Mutating a nanobody against the D-alanyl carrier protein

The target is the D-alanyl carrier protein of Latilactobacillus sakei subsp. sakei: MDVENTVVEILADLTGNDDIKDDMDMDLFETGTLDSMATVQLLLELQGQLDIDVPVSEFDRNEWATPNKIIAKAKELQ

The starting binder is a nanobody (VHH): QVQLVESGGGLVQAGGSLRLSCAASGYGFTIEIMGWFRQAPGKEREGVAAMISRDGAPLYADSVKGRFTISRDKGKNTVYLQMDSLKPEDTATYYCAALVRLYDGRTPSQWGQGTQVTVSS

This is the structural model for those sequences.
């Protein structure tokens, strides 16, 4: 499973933004690109597609703020 | 494992109401998140409403805020989505989804099979 491509696809689907790959360091929360409901969906999709267990109590917006950070965290949690 | 079963979908006229329910069944789990998502044909699945375990305030998509209410019954293994002031734009397949915590500490996601809501103009 290609974690990088899967995360980018999930984020593109959640945000409606096909250009995620053009700025992998964009802050998704500060720009309003992800809201609270999309974040919940992100966690469900990461578990469902990558088998990554992210306990809600351990979610930290700063560590999950950009596509690159999400990819890094996903690789760490695999 | 955990199974989610949705019910309550149907056909309704614009301005009407429907109540969806989702029951989580199984053994050896607690609910971390439980909520509702929807997907219209040709569109991406989007979040509608969710409840995070333990005192979490409900979360809503902006498009349904003020019209939809998510609630939980005693035991907290069943959630409801009260949908009022329905619009044709609310037409979609509605899925119940949960992030559960298993006895062994894993947190799998579970998705229901979906229930159709159709709002006629």
């Amino acid at each position: 499973m290609d974690v990088e491509n899967t995360v980018v696809e999930i984020l593109a689907d959640l945000t409606g933004n096909d250009d995620i790959k053009d700025d992998m360091d964009m802050d998704l929360f500060e720009t309003g690109t992800l809201d609270s409901m999309a974040t919940v969906q992100l966690l469900l999709e990461l578990q469902g597609q990558l088998d990554i267990d992210v306990p809600v109590s351990e979610f930290d917006r700063n560590e999950w703020a950009t596509p690159n950070k999400i990819i890094a965290k996903a690789k760490e949690l695999q | 494992q955990v199974q989610l079963v949705e019910s309550g979908g149907g056909l309704v006229q614009a301005g009407g109401s429907l109540r969806l329910s989702c029951a989580a069944s199984g053994y050896g789990f607690t609910i971390e998140i439980m909520g509702w998502f929807r997907q219209a044909p040709g569109k991406e699945r989007e979040g509608v409403a969710a409840m995070i375990s333990r005192d979490g305030a409900p979360l809503y998509a902006d498009s349904v805020k003020g019209r939809f209410t998510i609630s939980r019954d005693k035991g907290k293994n069943t959630v409801y989505l009260q949908m009022d002031s329905l619009k044709p734009e609310d037409t979609a397949t509605y899925y119940c989804a949960a992030l559960v915590r298993l006895y062994d500490g894993r947190t799998p996601s579970q998705w229901g099979q979906g229930t159709q809501v159709t709002v006629s103009s």

The site centres on a helical stretch of the target, where the nonpolar Met37, Val40 and Leu44 lie among the polar Ser36, Gln41, Glu45 and Gln47. It continues into a loop carrying Asp53, Val54 and Val56. The nanobody meets this surface with its framework and all three complementarity-determining regions (CDRs). Numbering is sequential along each chain, and all mutations are in the binder. Every structure and outcome here is a computational prediction, not a measurement. Each step modifies the template, the best design so far.

The first step, Leu59Tyr + Leu99Ser, ranks worse than the starting design. In the template, Leu59 of CDR2 rests against target Ser36 and Met37, and Leu99 of CDR3 against target Leu44 and Gln47. The variant cannot be placed reliably. Serine would cover less nonpolar surface and tyrosine needs more room, so either could be responsible.

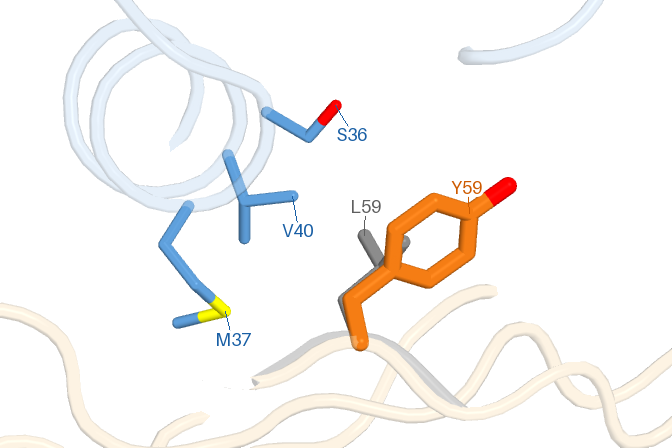
Leu59Tyr overlaid on the template pose near target Ser36, Met37 and Val40, with the old side chain gray, the new one orange and target residues blue. Here and below, any dashes link polar atoms that lie close in one sampled model; only those that persist from model to model count as bonds in the text.

Thr107Asn + Ser109Pro, both in CDR3, gives a predicted loss. Thr107 only grazes the target, whereas Ser109 hydrogen-bonds to target Gln47 and the backbone of Leu44. Proline has neither a hydroxyl nor a backbone NH and would plausibly disrupt these bonds, although the variant's pose is too uncertain to show it.

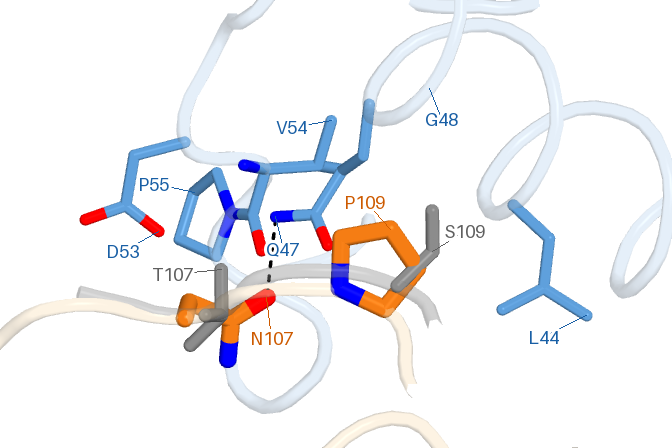
Thr107Asn + Ser109Pro beside target Leu44, Gln47 and Asp53.

Ala97Trp + Arg101Trp ranks about level, so the template stays. Within CDR3, Trp97 lies against target Val40 and Leu44, while Trp101 finds no lasting partner. New hydrogen bonds reach target Asp35 and Ser36, but binder Leu99 and Ser109 lose their packing against target Leu44. The gains and losses may cancel.

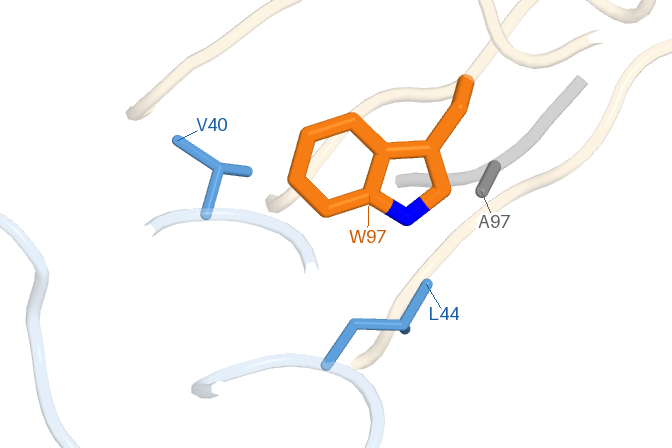
Ala97Trp with target Val40 and Leu44.

With Glu32Ile + Leu59Gln, the design ranks worse. Glu32 in CDR1 has only a light contact with target Val56, and Leu59 lies against target Met37, which may suit a polar amide less well. No dependable pose emerges to test that reading.

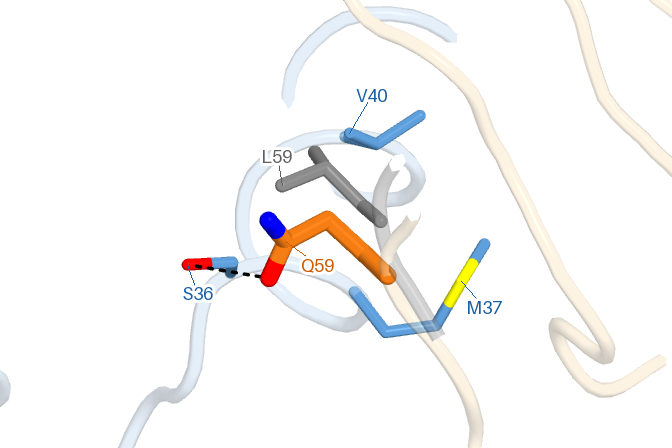
Leu59Gln near target Ser36, Met37 and Val40.

Arg101Ser + Thr107Asn + Pro108Lys brings a predicted gain and becomes the template. Where threonine merely brushed the surface, Asn107 makes backbone hydrogen bonds to target Gln47 and Asp53, and its side chain bonds to Asp53 and the backbone of Val54. Binder Glu32 and Leu99 also settle against target Val56 and Val54, respectively. Ser101 and Lys108 make little or no contact, so the new amide is the likeliest contributor, though it is not tested alone. Its presence here also points to Ser109Pro as the cause of the second step's loss.

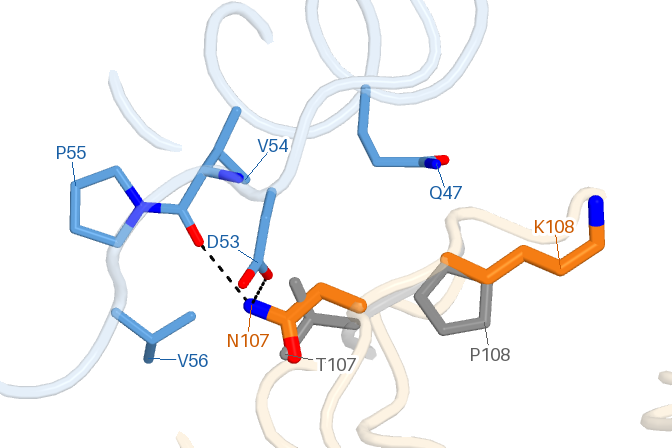
Thr107Asn + Pro108Lys with target Gln47, Asp53 and Val54.

Glu32Asp + Ile33Gly + Leu99Ile ranks far worse than this new template. Glu32 and Ile33 had covered target Val56 and Val40, and Leu99 had spanned the target's helix and loop. Shortening one side chain, removing another and reshaping the third probably loosens this packing, but the variant's placement is unresolved.

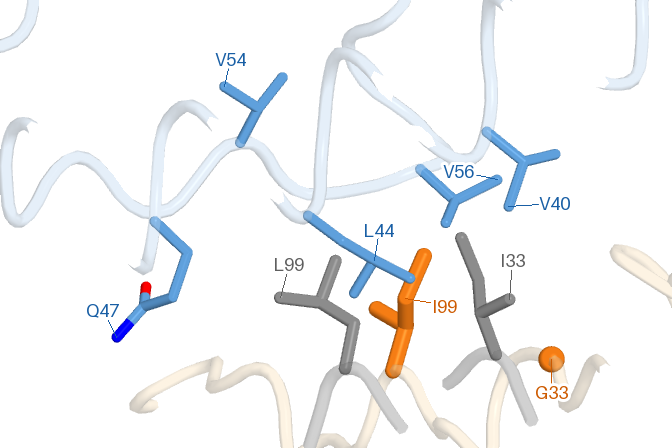
Ile33Gly + Leu99Ile among target Val40, Leu44, Val54 and Val56.

Asp55Ser + Asn107Gln ranks better, and both mutations are carried forward. Gln107, one methylene longer, keeps the backbone hydrogen bonds to target Gln47 and Asp53 and the bond to the Val54 backbone. It exchanges the side-chain bond to target Asp53 for packing against that residue and Gln47. This closer fit may outweigh the contacts that binder Leu99 and Ser109 lose with target Val54 and Gly48. Binder position 55, in CDR2, has no stable contact before or after, though removing its charge could help near an acidic target.

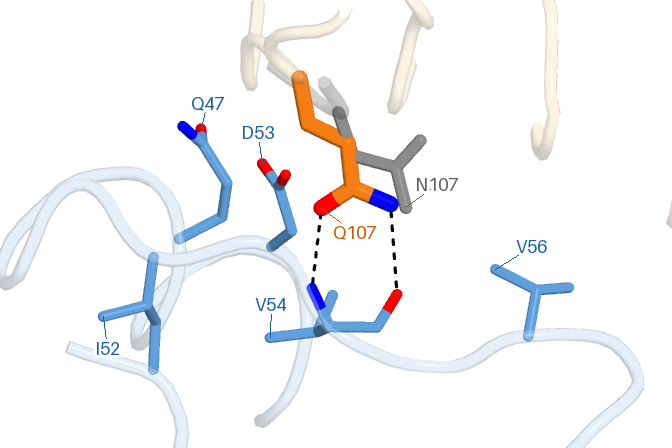
Asn107Gln beside target Gln47, Asp53 and Val54.

Gln107His + Lys108Trp produces a large predicted loss. A rigid imidazole may be unable to reproduce the hydrogen bonds of Gln107, and tryptophan adds bulk where lysine only skimmed target Gln47. Both explanations are tentative, since the modelled complex is unreliable.

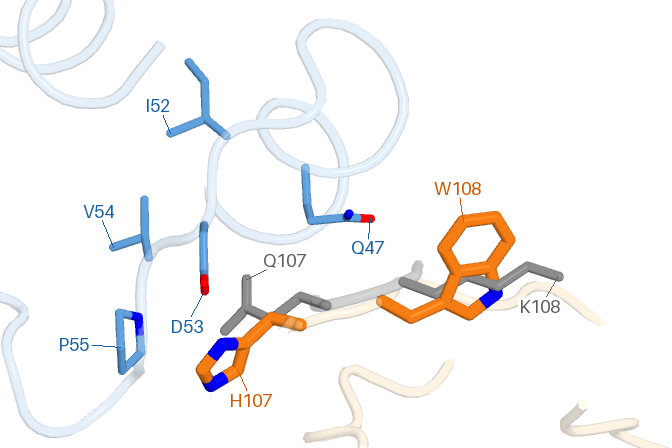
Gln107His + Lys108Trp near target Gln47, Asp53 and Val54.

Ile33Asp + Leu59Tyr + Gln107Leu ranks far worse. It puts a charge where Ile33 met target Val40 and Val56, enlarges a residue near target Met37, and removes the amide that bonded to the target loop. Burying a carboxylate against valines is usually costly, but no clear binding mode is predicted and the three effects cannot be separated.

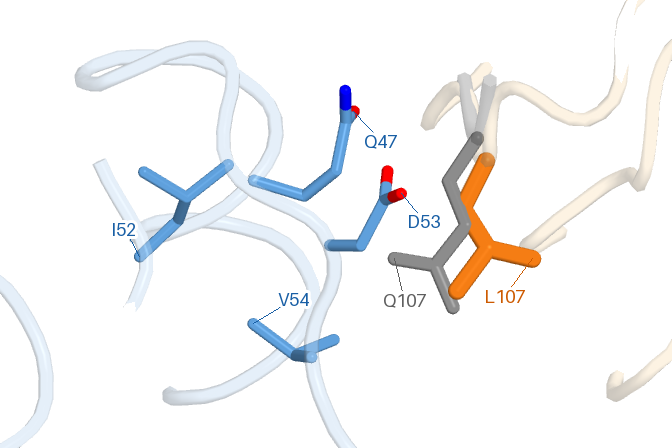
Gln107Leu overlaid on the template pose, with target Gln47, Ile52, Asp53 and Val54.

Arg54Ala + Ser101Arg yields a predicted gain and is adopted as the template. The restored Arg101 forms a salt bridge with target Asp53, which it did not do in the starting design, perhaps because the altered CDR3 now presents it differently. Binder Ser109 regains its hydrogen bond to the backbone of target Gly48, while position 54 in CDR2 gives up only a faint contact with target Ser57. The salt bridge is a plausible cause, although Ala54 may contribute.

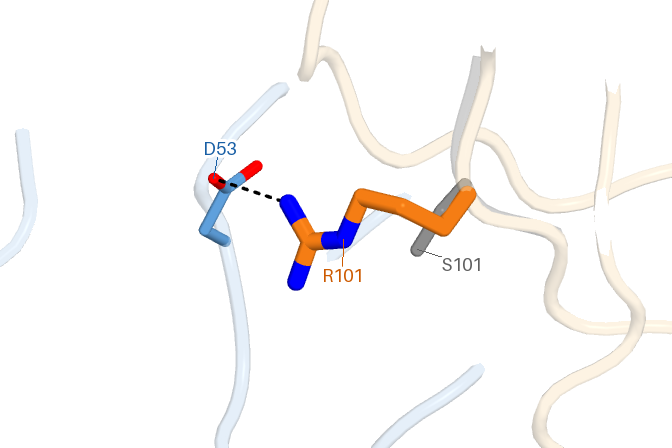
Ser101Arg with target Asp53.

For Ile33Leu + Leu99Ile + Gln107Ser, the predicted loss is large. Ser107 retains only a backbone hydrogen bond to target Asp53, and the Arg101 salt bridge disappears. Leu33 loses target Val56, while Ile99 picks it up in place of Gln47. A salt bridge gained between binder Arg45 and target Glu45 apparently cannot make up for the sparser contacts around the target loop.

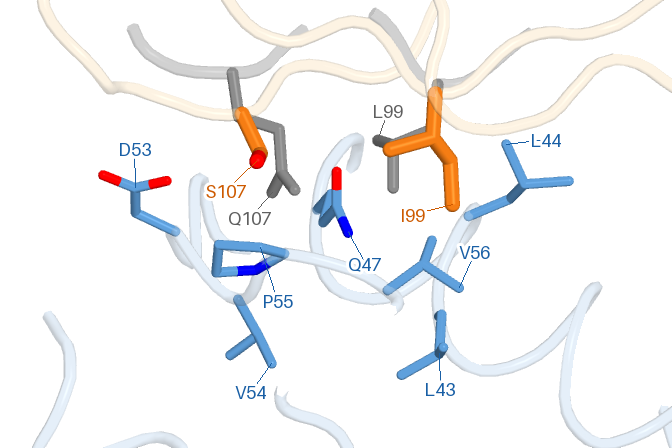
Leu99Ile + Gln107Ser with target Leu44, Gln47, Asp53 and Val56.

Arg101Lys + Gly105Glu leaves the ranking essentially unchanged and is not kept. Lys101 does not maintain the bridge to target Asp53, and Glu105 in CDR3 stays at that residue's fringe, as glycine did. Either the bridge matters little, or new packing between Gln107 and target Val54 compensates.

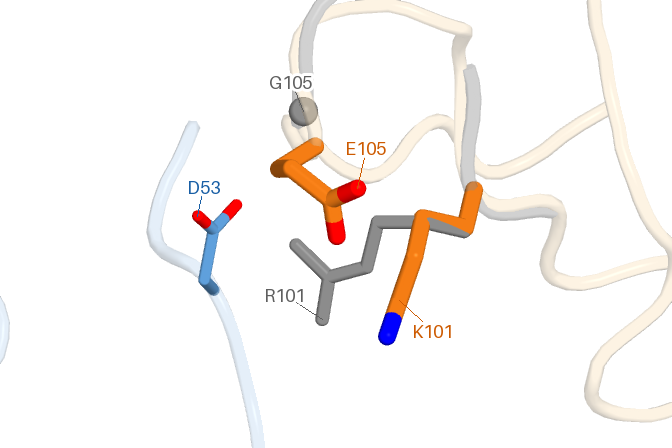
Arg101Lys + Gly105Glu near target Asp53.

Leu99Tyr + Arg101Tyr + Ser109Asp ranks far worse. In the template, Ser109 hydrogen-bonds to the backbone of target Leu44 and Gly48. Aspartate cannot donate such bonds through its side chain, and Tyr99 may crowd target Leu44. The arginine that paired with target Asp53 is also gone. The new contacts cannot be assigned with confidence.

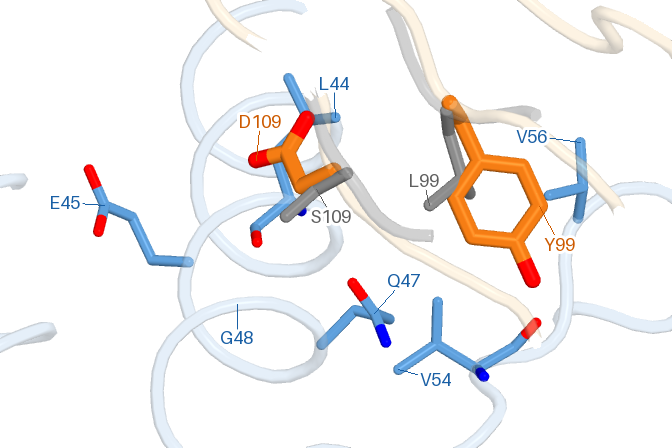
Leu99Tyr + Ser109Asp overlaid on the template pose, with target Leu44, Glu45, Gln47 and Gly48.

Leu99Trp + Gln107His incurs a large predicted loss. The indole may be too big for the space leucine fills beside target Leu44 and Gln47, and histidine again displaces the Gln107 amide. Neither His107 variant has a trustworthy pose, but each also adds a tryptophan, so histidine alone cannot be blamed.

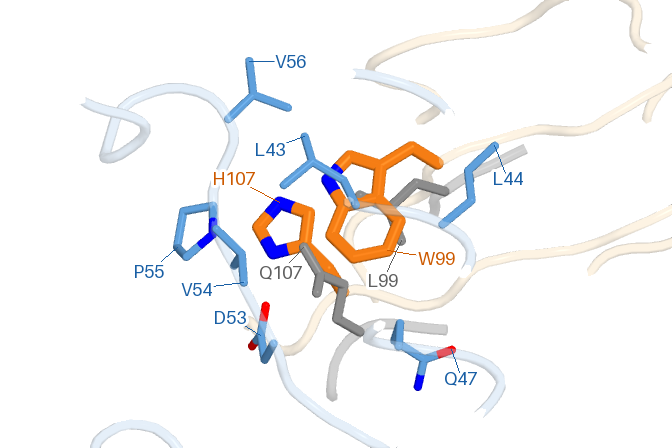
Leu99Trp + Gln107His among target Leu44, Gln47, Asp53 and Val54.

With Gln107Leu + Lys108Ala, the design ranks far worse. Leu107 still lies against target Gln47 and Asp53 and adds packing with Val54, but the hydrogen bonds to Asp53 and Val54 vanish. Binder Ser109 also loses its bonds to target Leu44 and Gly48. Since Ala108 is as peripheral as lysine was, the result suggests that nonpolar contact at position 107 cannot replace hydrogen bonding.

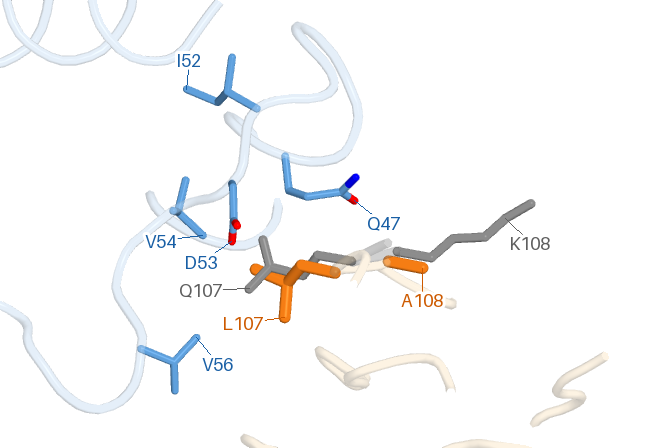
Gln107Leu + Lys108Ala beside target Gln47, Asp53 and Val54.

Glu32Ser + Ala50Lys + Leu99Pro leads to a large predicted loss. Ala50 in CDR2 sits against target Met37, where a long, charged lysine probably fits poorly. Proline could both distort CDR3 and forfeit leucine's contact with target Leu44. The prediction leaves the variant's position in doubt.

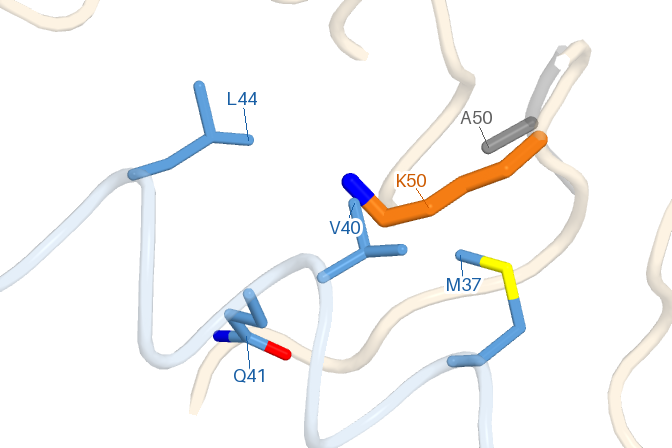
Ala50Lys overlaid on the template pose, with target Met37, Val40, Gln41 and Leu44.

Glu32Thr + Leu59Gln + Ser109Asp ranks far worse. Glu32 and Leu59 have modest contacts with target Val56 and Ser36, leaving Ser109 with the most to lose. A carboxylate near the target's backbone carbonyls and Glu45 is a likely liability, though there is no reliable pose to confirm it.

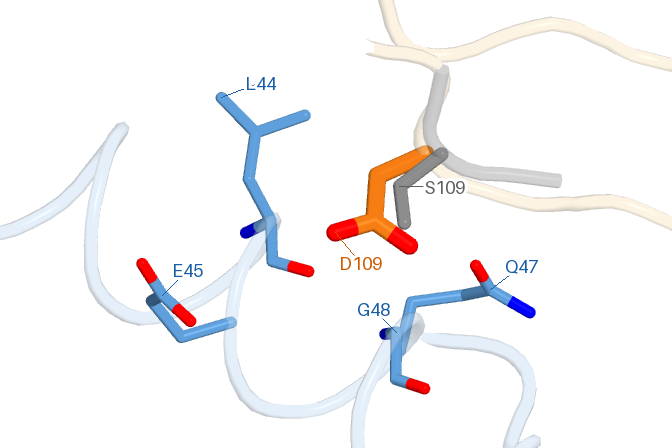
Ser109Asp overlaid on the template pose, with target Leu44, Glu45, Gln47 and Gly48.

Glu32Tyr + Leu99Ala gives a large predicted loss. Alanine is probably too short to replace leucine against target Leu44 and Gln47, and tyrosine adds bulk near target Val56. How this variant would sit remains uncertain.

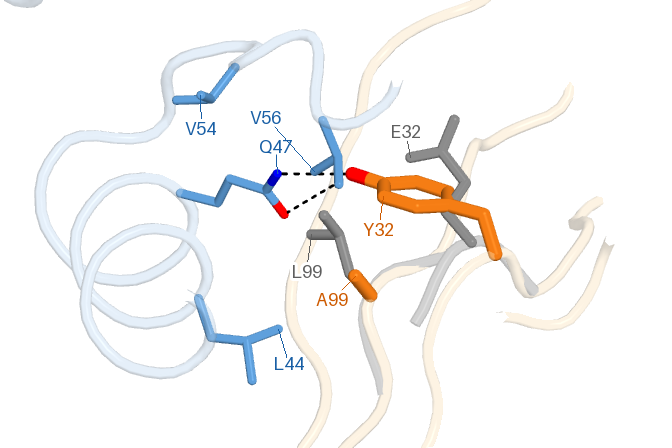
Glu32Tyr + Leu99Ala with target Leu44, Gln47, Val54 and Val56.

The best design overall carries Arg54Ala + Asp55Ser + Thr107Gln + Pro108Lys, ranks far better than the start and has a confidently predicted interface. Its sequence is: QVQLVESGGGLVQAGGSLRLSCAASGYGFTIEIMGWFRQAPGKEREGVAAMISASGAPLYADSVKGRFTISRDKGKNTVYLQMDSLKPEDTATYYCAALVRLYDGRQKSQWGQGTQVTVSS

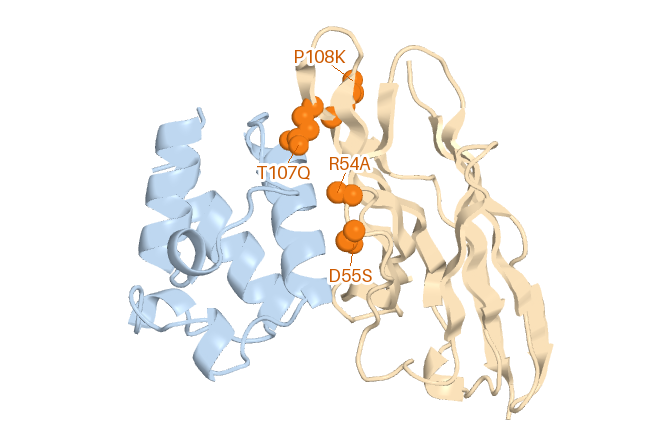
The final complex, with the target pale blue, the binder pale orange and side chains that differ from the start as orange spheres.

The predictions favor a binder that covers the target's nonpolar patch with closely fitting side chains. Binder Ile33 meets target Val40 and Val56, the small Ala50 meets target Met37, Leu59 sits by target Ser36, and Leu99 meets target Leu44 and Gln47. Every variant replacing one of these ranks worse, though always alongside other mutations. The framework, never varied here, adds aromatic packing from Phe37 and Trp111 and backbone hydrogen bonds from Arg45 and Gly47 to target Gln41.

Where the target helix gives way to the loop, the predictions favor hydrogen bonding from CDR3: a small hydroxyl at position 109 and an amide at 107, with glutamine in the best design. Arg101 complements target Asp53 but appears replaceable. The changes to avoid, as far as combined mutations reveal them, are charges at binder positions 33 and 50, a different size or shape at 99, loss of the amide at 107, and proline or aspartate at 109.